The target is an IrrE N-terminal-like domain-containing protein from Peptostreptococcaceae, possibly a single domain of it.

Target sequence: MNKLERLYDLAQRNDVNIHFFDLKHLNLLGVNIEKDNLPHMIFLDHSLKQNNKLHLEILAHELGHYFSTIGNNIDNSYNYRCKLNQNKIENKANGWAYEYLICEKELIKAINKNITTLTDLADYFEVSVEFFIKRLKYLALKKQMLELDKNRYLILTNLPNLYIYEDIGGHHVD

Starting minibinder sequence: QYYLSAEGVLEQIKEDFGLSDDASSEEMLAAYRKNSDDFLRKHRDDFSDFYDEYDEDQAKDVITALIEAIIAAA

A model of the two together, with the target as the first chain:
């Protein structure tokens, strides 16, 4: 199963119903709908059928809303919400999508296999270069460098430039 | 190939309920909630995929949730 198929399988296992609807007028590619007595629903714009990378990214974002609110659902009394402009809610959904699609351990493994350009890494993770850069910027909020194998570090302070530092000057980290 | 759209839903609500083109989300929502059964009956064919997937009562609830989300996002 490719990543998109796995994401649809994840939705199905969680009773999350996915529909397509023309959302173009609203400037949306996806909408997450929660209502009592209905399954959780995601509506995706039809244009995603012609762009598999964006389809993956948007569906992961919408599932991020579902998964990031399960343990923090304070009020769900018939309020219909389109998650357009609430920065905290959107940041949680994006964070879930970044970590699900490009987990830190798999990023380290890919770089250790010498997949080291933005284009090659984005292709490896089946996402757009823009999404991959955003993933790294998200990681950079938490740390300035990512430890790779012994003596190598991905420097996160010059994004979008990928800089791998190798400590060869006699400093051995045991 | 014709697909019902968020724009089409908003225009149908304004037309069916005699609302101005500049009607607020609050006006559209109030009109829809008062008249949802009539709207869904009149426009059933536009939402046929939902009636194929869900039973009658659940389909109406799903479509209403979508329409109200569209109105809120407008």
């Amino acid at each position: 199963m490719n990543k998109l198929e796995r994401l649809y399988d994840l939705a199905q296992r969680n009773d999350v119903n996915i529909h397509f609807f023309d959302l173009k007028h609203l400037n949306l590619l996806g909408v997450n709908i929660e209502k009592d007595n209905l399954p959780h629903m995601i509506f995706l714009d039809h244009s995603l059928k012609q762009n598999n990378k964006l389809h993956l990214e948007i569906l992961a974002h919408e599932l991020g809303h579902y998964f990031s609110t399960i343990g923090n659902n304070i009020d769900n009394s018939y309020n219909y919400r389109c998650k357009l402009n609430q920065n905290k809610i959107e940041n949680k959904a994006n964070g879930w999508a970044y970590e699900y699609l490009i987990c830190e351990k798999e990023l380290i493994k890919a770089i250790n296999k010498n997949i080291t350009t933005l284009t090659d890494l984005a292709d490896y993770f089946e996402v757009s270069v823009e999404f991959f850069i955003k993933r790294l910027k998200y990681l950079a909020l938490k740390k300035q460098m990512l430890e790779l194998d012994k003596n190598r570090y991905l420097i996160l302070t010059n994004l979008p430039n990928l800089y791998i530092y190798e400590d060869i000057g006699g400093h051995h980290v045991d | 190939q014709y697909y019902l759209s968020a724009e089409g839903v908003l225009e149908q609500i304004k037309e069916d309920f005699g609302l101005s083109d500049d009607a607020s989300s609050e006006e559209m929502l109030a009109a829809y909630r008062k008249n949802s059964d009539d709207f869904l009956r009149k426009h059933r064919d536009d939402f046929s995929d939902f009636y194929d997937e869900y039973d009658e009562d659940q389909a109406k609830d799903v479509i209403t949730a979508l329409i109200e989300a569209i109105i809120a996002a407008a």

All structures and outcomes here come from a structure prediction model rather than from measurement, and real binding may differ.

## Step 1: positions 7, 50 and 68

The starting design is the baseline, and it receives three substitutions: E to H at position 7, F to E at position 50 and E to V at position 68. E7 touches the target's H25, F50 rests against the target's H19 and F43, and E68 has no stable contact.

Predicted affinity decreases sharply, and the model cannot place the variant reliably. Trading an aromatic ring for a charge beside the target's F43 is a plausible cause, but the three effects cannot be separated.

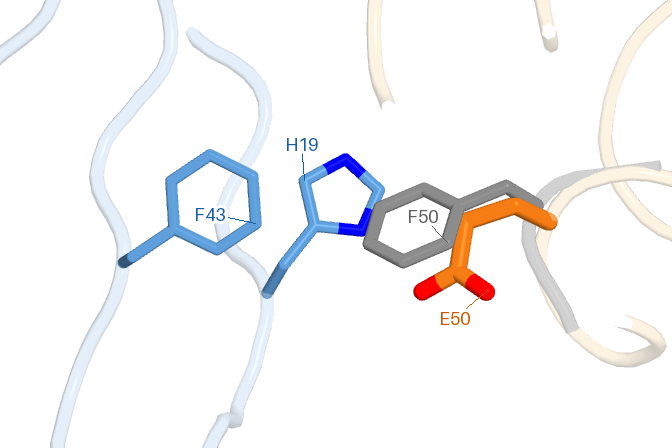
F to E at position 50, with the old side chain in gray, the new one in orange and the target's H19 and F43 in blue. Dashes in these pictures mark polar contacts in a single prediction; the text counts only contacts that most of the models share.

## Step 2: position 68

The substitution is E to R at position 68, a charge reversal in the binder's third helix, where the glutamate has no consistent partner on the target.

Computed binding goes down. The arginine finds no lasting partner either, and the binder's I70 loses contact with the target's L26. The reversal may disturb how the helix sits, though the contacts do not show how.

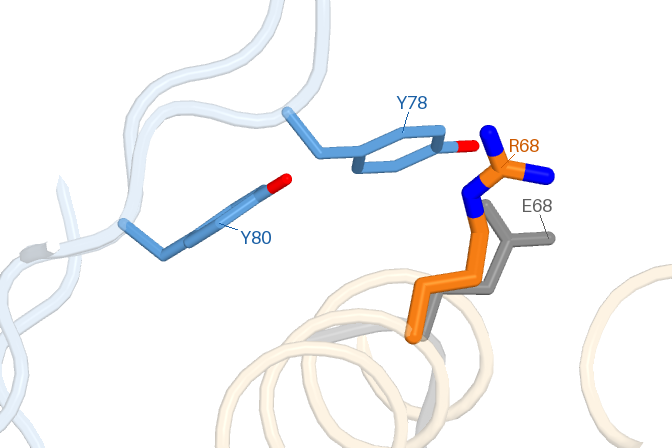
E to R at position 68, shown with the target's Y78 and Y80.

## Step 3: position 61

This step makes the substitution D to Y at position 61. The aspartate, also in the third helix, lies against the target's L38.

The calculation strongly disfavors the variant and gives it no dependable binding mode. A ring might seem a better neighbor for leucine than a carboxylate does, but tyrosine may be too bulky for this spot.

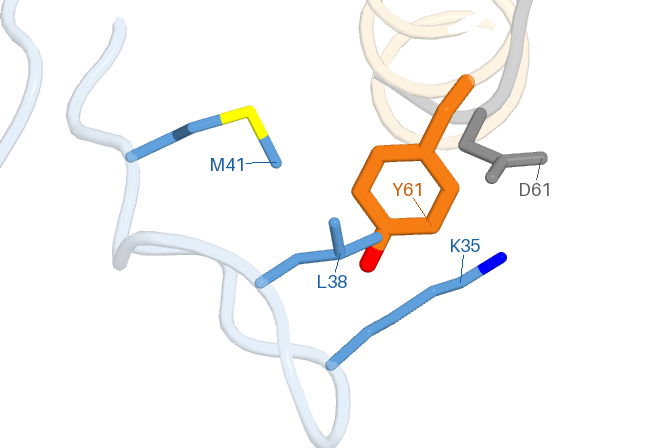
D to Y at position 61, near the target's K35, L38 and M41.

## Step 4: positions 50, 58 and 62

Three substitutions come together: F to H at position 50, Q to K at position 58 and V to A at position 62. On the target, F50 contacts H19 and F43, Q58 grazes L38 and P39, and V62 nestles against L38 and M41.

There is a large decrease in predicted affinity, and the binder's placement becomes uncertain. Histidine is smaller and more polar than phenylalanine, and alanine fills less space than valine. Lost hydrophobic contact is a reasonable explanation, though no one substitution can be blamed.

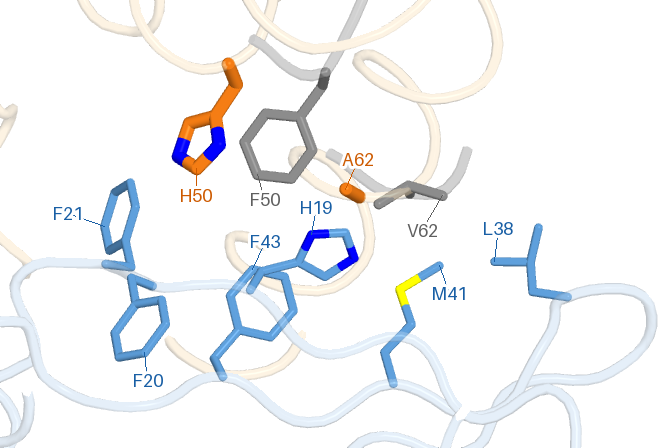
V to A at position 62 and F to H at position 50, with the target's H19, F20, F21, L38, M41 and F43.

## Step 5: position 65

The substitution is A to V at position 65, in the third helix. The alanine makes only glancing contact with the target's I33, K35, L38 and M41.

Computed binding drops steeply, and no trustworthy complex emerges. Light contact need not mean spare room: with neighbors on several sides, valine's extra methyl groups may hold the helix away from the target. Its branching also suits a helix less well.

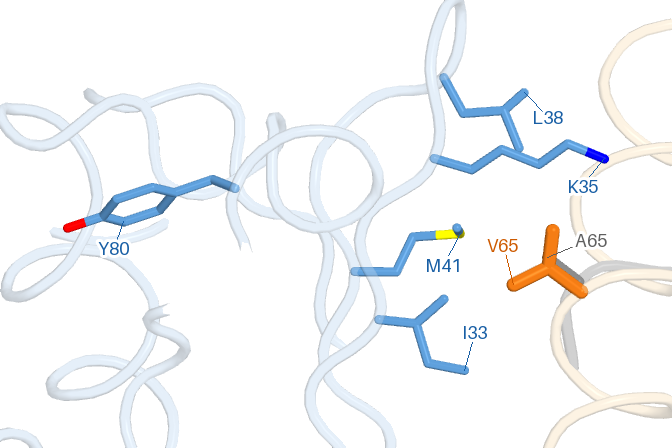
A to V at position 65, among the target's I33, K35, L38, M41 and Y80.

## Step 6: position 66

Here the substitution is L to K at position 66. The leucine extends from the third helix onto the target's F21 and F43.

The variant is heavily disfavored by the calculation, which cannot settle on a way to dock it. Leucine suits this oily pair of rings, whereas lysine would probably have to pull its charge out of water with nothing to compensate.

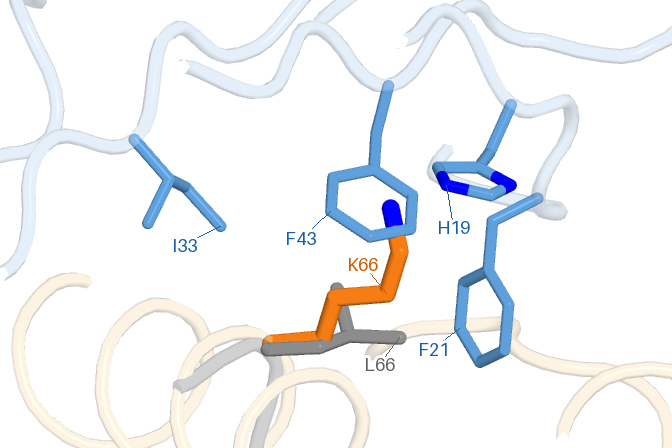
L to K at position 66, with the variant laid onto the earlier design's pose beside the target's H19, F21, I33 and F43.

## Step 7: position 5

This step tries S to E at position 5. The serine sits in the loop just before the binder's first helix and touches the target's D22.

Predicted affinity decreases. The glutamate still touches D22, bringing two negative charges close together. Repulsion may contribute, but the side chain is also longer, and this step cannot distinguish charge from size.

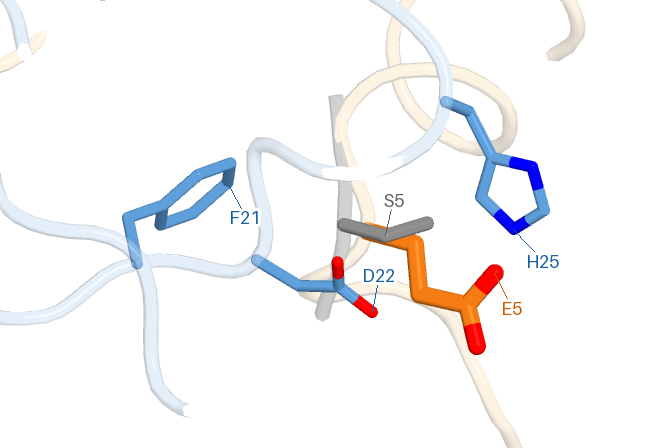
S to E at position 5, alongside the target's F21, D22 and H25.

## Step 8: position 50

The substitution is F to T at position 50, in the second helix, where the phenyl ring meets the target's H19 and F43.

Computed binding goes down by a wide margin, leaving no convincing model of the complex. Threonine is probably too short and polar to cover these rings. Losing the phenyl group could also account for steps 1 and 4, although their other substitutions may have contributed.

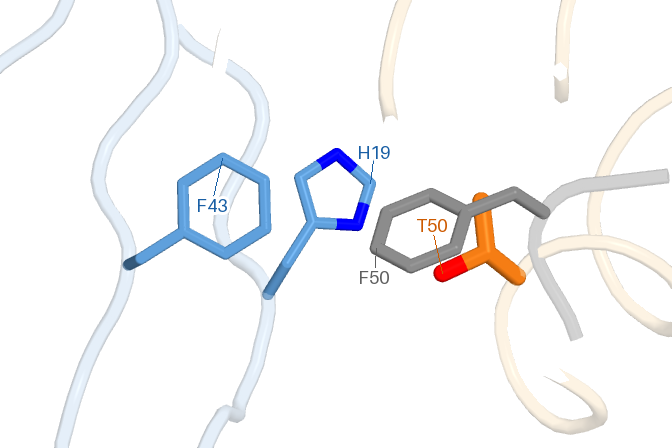
F to T at position 50, facing the target's H19 and F43.

## Step 9: positions 33, 61 and 62

The substitutions are R to H at position 33, D to W at position 61 and V to I at position 62. The binder's R33 has no regular contact with the target, D61 touches the target's L38, and V62 touches both L38 and M41.

The calculation disfavors this combination strongly. The histidine remains without a partner, the tryptophan reaches the target's N37 as well as L38, and the isoleucine keeps M41 but loses L38. Crowding around L38 would agree with step 3, but none of the substitutions is isolated here.

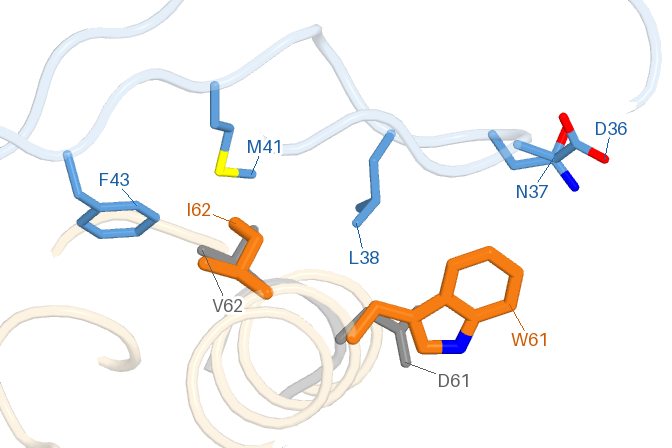
V to I at position 62 and D to W at position 61, with the target's D36, N37, L38, M41 and F43.

## Step 10: position 7

Next comes E to L at position 7. The glutamate, near the start of the first helix, leans on the target's H25.

Predicted affinity is essentially unchanged, so the baseline stays. Leucine keeps the H25 contact, while the binder's Y3 gains a hydrogen bond to the target's D22 and leaves the target's H46. The contact with H25 apparently does not need a negative charge.

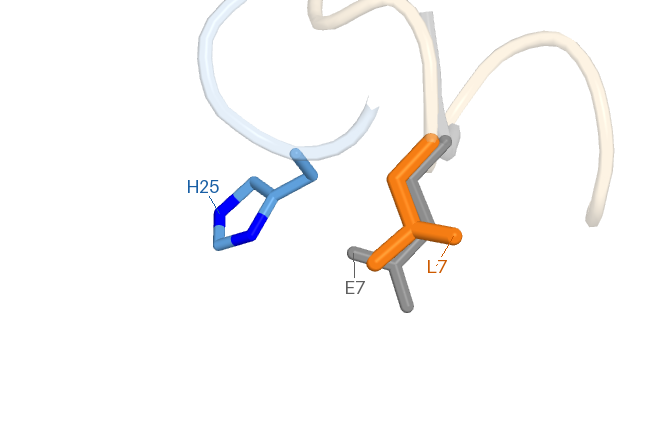
E to L at position 7, next to the target's H25.

## Step 11: position 50

The substitution F to Y at position 50 adds a hydroxyl group to the ring that lies against the target's H19 and F43.

Computed binding goes up, and this variant becomes the baseline. Tyrosine keeps the same partners, preserving the broad aromatic surface that glutamate, histidine and threonine lack. The hydroxyl may suit the partly polar surroundings of H19, but no new hydrogen bond appears to explain the gain.

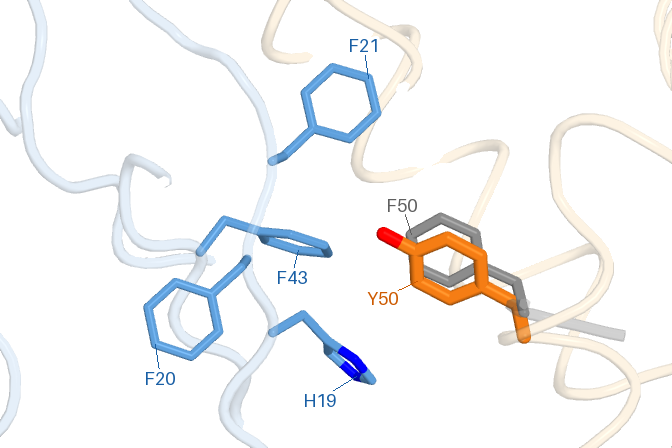
F to Y at position 50, with the target's H19, F20, F21 and F43.

## Step 12: position 7

On the baseline carrying Y50, the substitution is E to K at position 7, where the glutamate still contacts the target's H25.

The calculation favors the lysine, which is carried forward. It too touches H25, so the contacts alone do not explain the result. Since neutral leucine made little difference, the positive charge may be what helps, perhaps by bringing this acidic binder into better balance with the target's nearby D22.

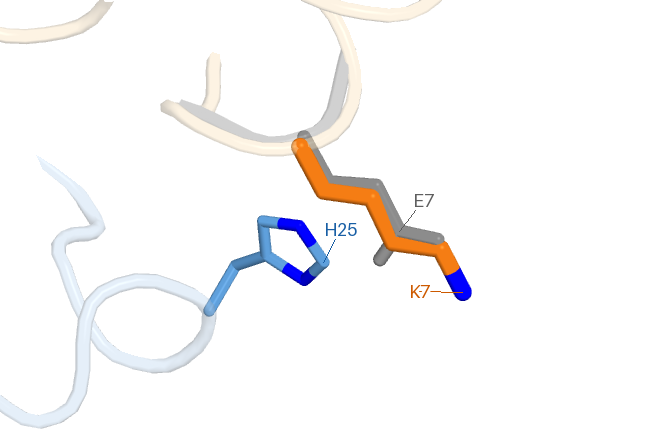
E to K at position 7, beside the target's H25.

## Step 13: position 5

The baseline, now with K7 and Y50, receives S to Y at position 5. The serine's partner is the target's D22.

Predicted affinity falls a long way, and the model no longer locates the binder with confidence. Tyrosine is uncharged, so charge repulsion cannot explain both this result and step 7. The common factor is a larger side chain, which suggests that the loop has little room here.

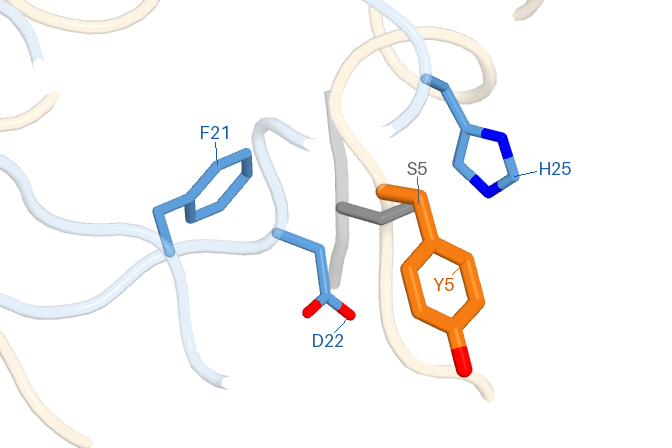
S to Y at position 5, near the target's F21, D22 and H25.

## Step 14: position 58

This step makes the substitution Q to M at position 58, in the third helix. The glutamine only brushes the target's N37, L38 and P39.

Computed binding holds about level, and the methionine is not kept. It makes fuller contact with L38 and P39, as a flexible nonpolar side chain can, but the binder's V62 loses its contact with L38. The gain and the loss may cancel.

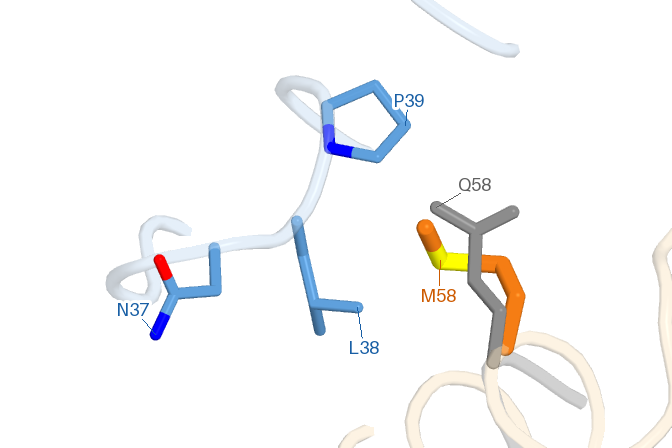
Q to M at position 58, with the target's N37, L38 and P39.

## Step 15: position 70

The substitution is I to E at position 70. The isoleucine, late in the third helix, fits against the target's F21 and L26.

The result is strongly disfavored by the calculation, with no reliable arrangement of the two proteins. As at position 66, the likely cost is replacing a hydrophobic contact with a charge that neither target side chain can satisfy.

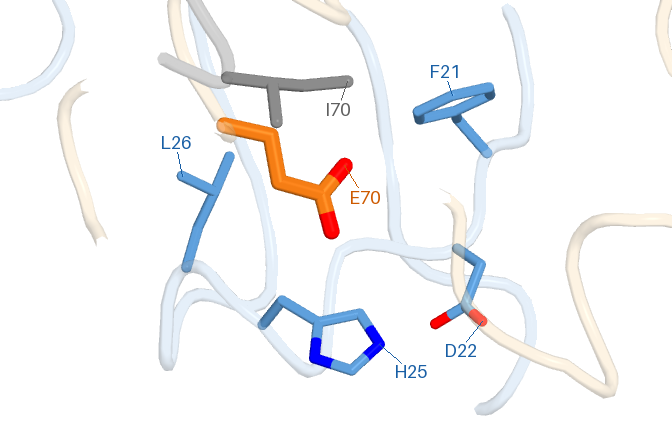
I to E at position 70, shown with the target's F21, D22, H25 and L26.

## Step 16: positions 3, 53 and 73

The substitutions are Y to E at position 3, E to R at position 53 and A to K at position 73. In the current baseline, Y3 touches the target's D22, E53 skims its N17 and H19, and A73 contacts its L26.

Predicted affinity increases, and all three substitutions enter the baseline. E3 has no persistent contact. R53 lies against the target's H19 and forms hydrogen bonds to it and to the backbone of I18. K73 extends across the target's L26, L28 and V31, and the binder's A65 now sits firmly against the target's K35.

Arginine's reach and hydrogen-bond donors suit an exposed strand, while lysine can lay its hydrocarbon stem on nonpolar residues and keep its charge in water. Either could help, but the gain belongs to the set.

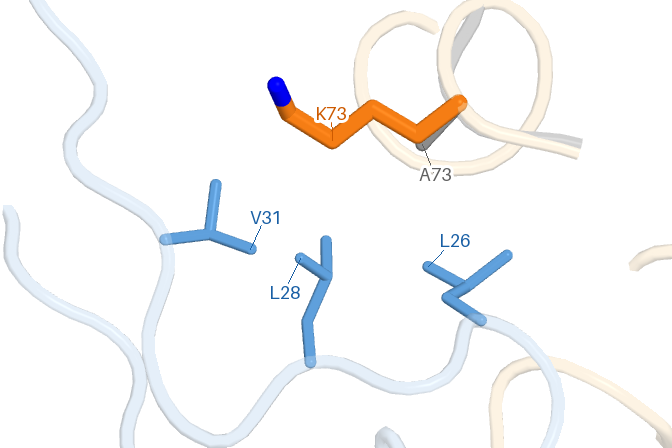
A to K at position 73, with the target's L26, L28 and V31.

## Step 17: positions 5, 6 and 68

This step combines S to L at position 5, A to L at position 6 and E to D at position 68. S5 touches the target's D22, while A6 contacts the target's L26 and makes a backbone-to-backbone hydrogen bond with D22. In this baseline, E68 forms a salt bridge with the target's K35.

Computed binding goes down sharply. The binder shifts, leaving L5 in faint contact with D22, L6 without a stable partner and the shorter D68 only grazing K35. The binder's V62 also loses the target's L38. New contacts, from the binder's F47 to the target's F21 and a hydrogen bond from Y50 to the backbone of the target's F20, do not compensate. The leucines may pry the first helix away, although the lost salt bridge could matter too.

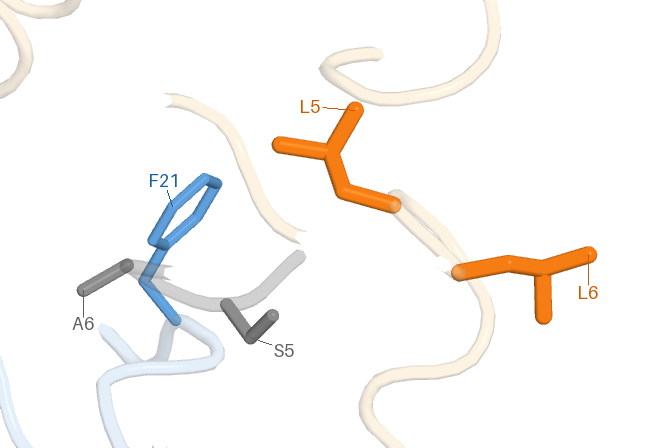
A to L at position 6 and S to L at position 5, with the old binder laid onto the new pose near the target's F21.

## Step 18: position 5

The substitution S to L at position 5 is now made alone, replacing the serine that touches the target's D22.

Predicted affinity decreases greatly, and the baseline stands. The leucine contacts the target's F21 and D22, and the binder's F47 and Y50 gain the same contacts as in step 17. However, the binder's L4 loses F21, and A6 loses both the target's L26 and its backbone hydrogen bond with D22. A larger residue at position 5 seems to displace its neighbors, which would fit the glutamate and tyrosine results too.

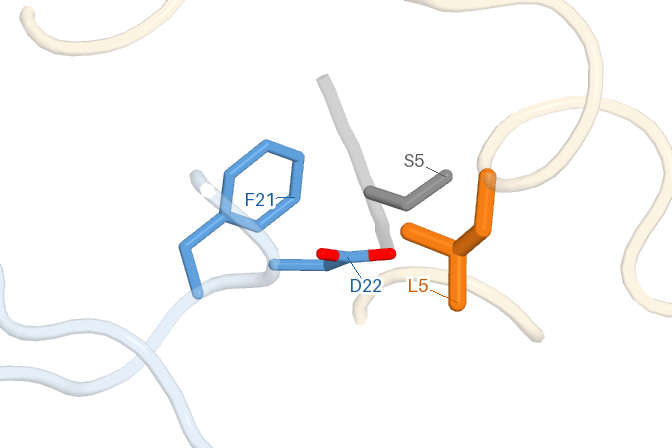
S to L at position 5, beside the target's F21 and D22.

## The resulting design

The best design overall is the baseline from step 16: QYELSAKGVLEQIKEDFGLSDDASSEEMLAAYRKNSDDFLRKHRDDFSDYYDRYDEDQAKDVITALIEAIIAKA

It carries E3, K7, Y50, R53 and K73. Its predicted affinity is far higher than the starting design's, and its interface is modelled with confidence.

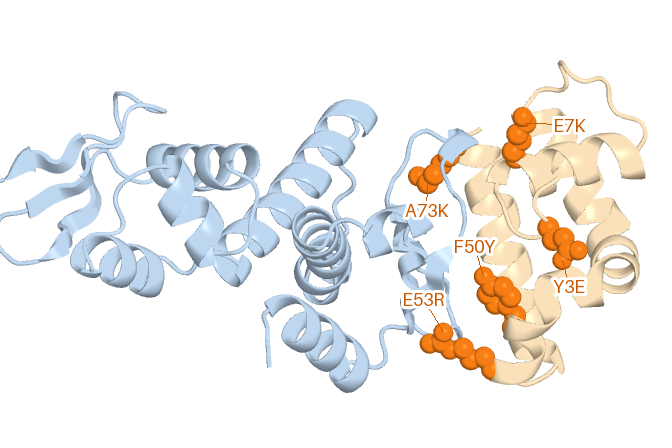
The whole final complex, with the target in pale blue, the binder in pale orange and the side chains that differ from the start as orange spheres.

## What this target wants

The predictions favor a hydrophobic center, with the binder's L66 and I70 covering the target's F21, F43 and L26, flanked by V62 on the target's L38 and M41 and A69 on its I33. Position 50 needs a large aromatic ring against the target's H19 and F43, preferably tyrosine. Beside it, the binder's R53 and Y54 supply hydrogen bonds to the strand running from N17 to H19.

At the edges, the calculation favors lysine at position 7 and keeping E68, which pairs with the target's K35 in the best design. R53 and K73 make new contacts, but they are favored only as a group with E3.

Small residues are preferred where the proteins approach closely: alanine at position 65, and serine at position 5, next to the backbone hydrogen bond between the binder's A6 and the target's D22. The substitutions to avoid, on these predictions, are charges at positions 66 and 70, loss of the large ring at 50, arginine at 68, and added bulk at 5, 61 or 65.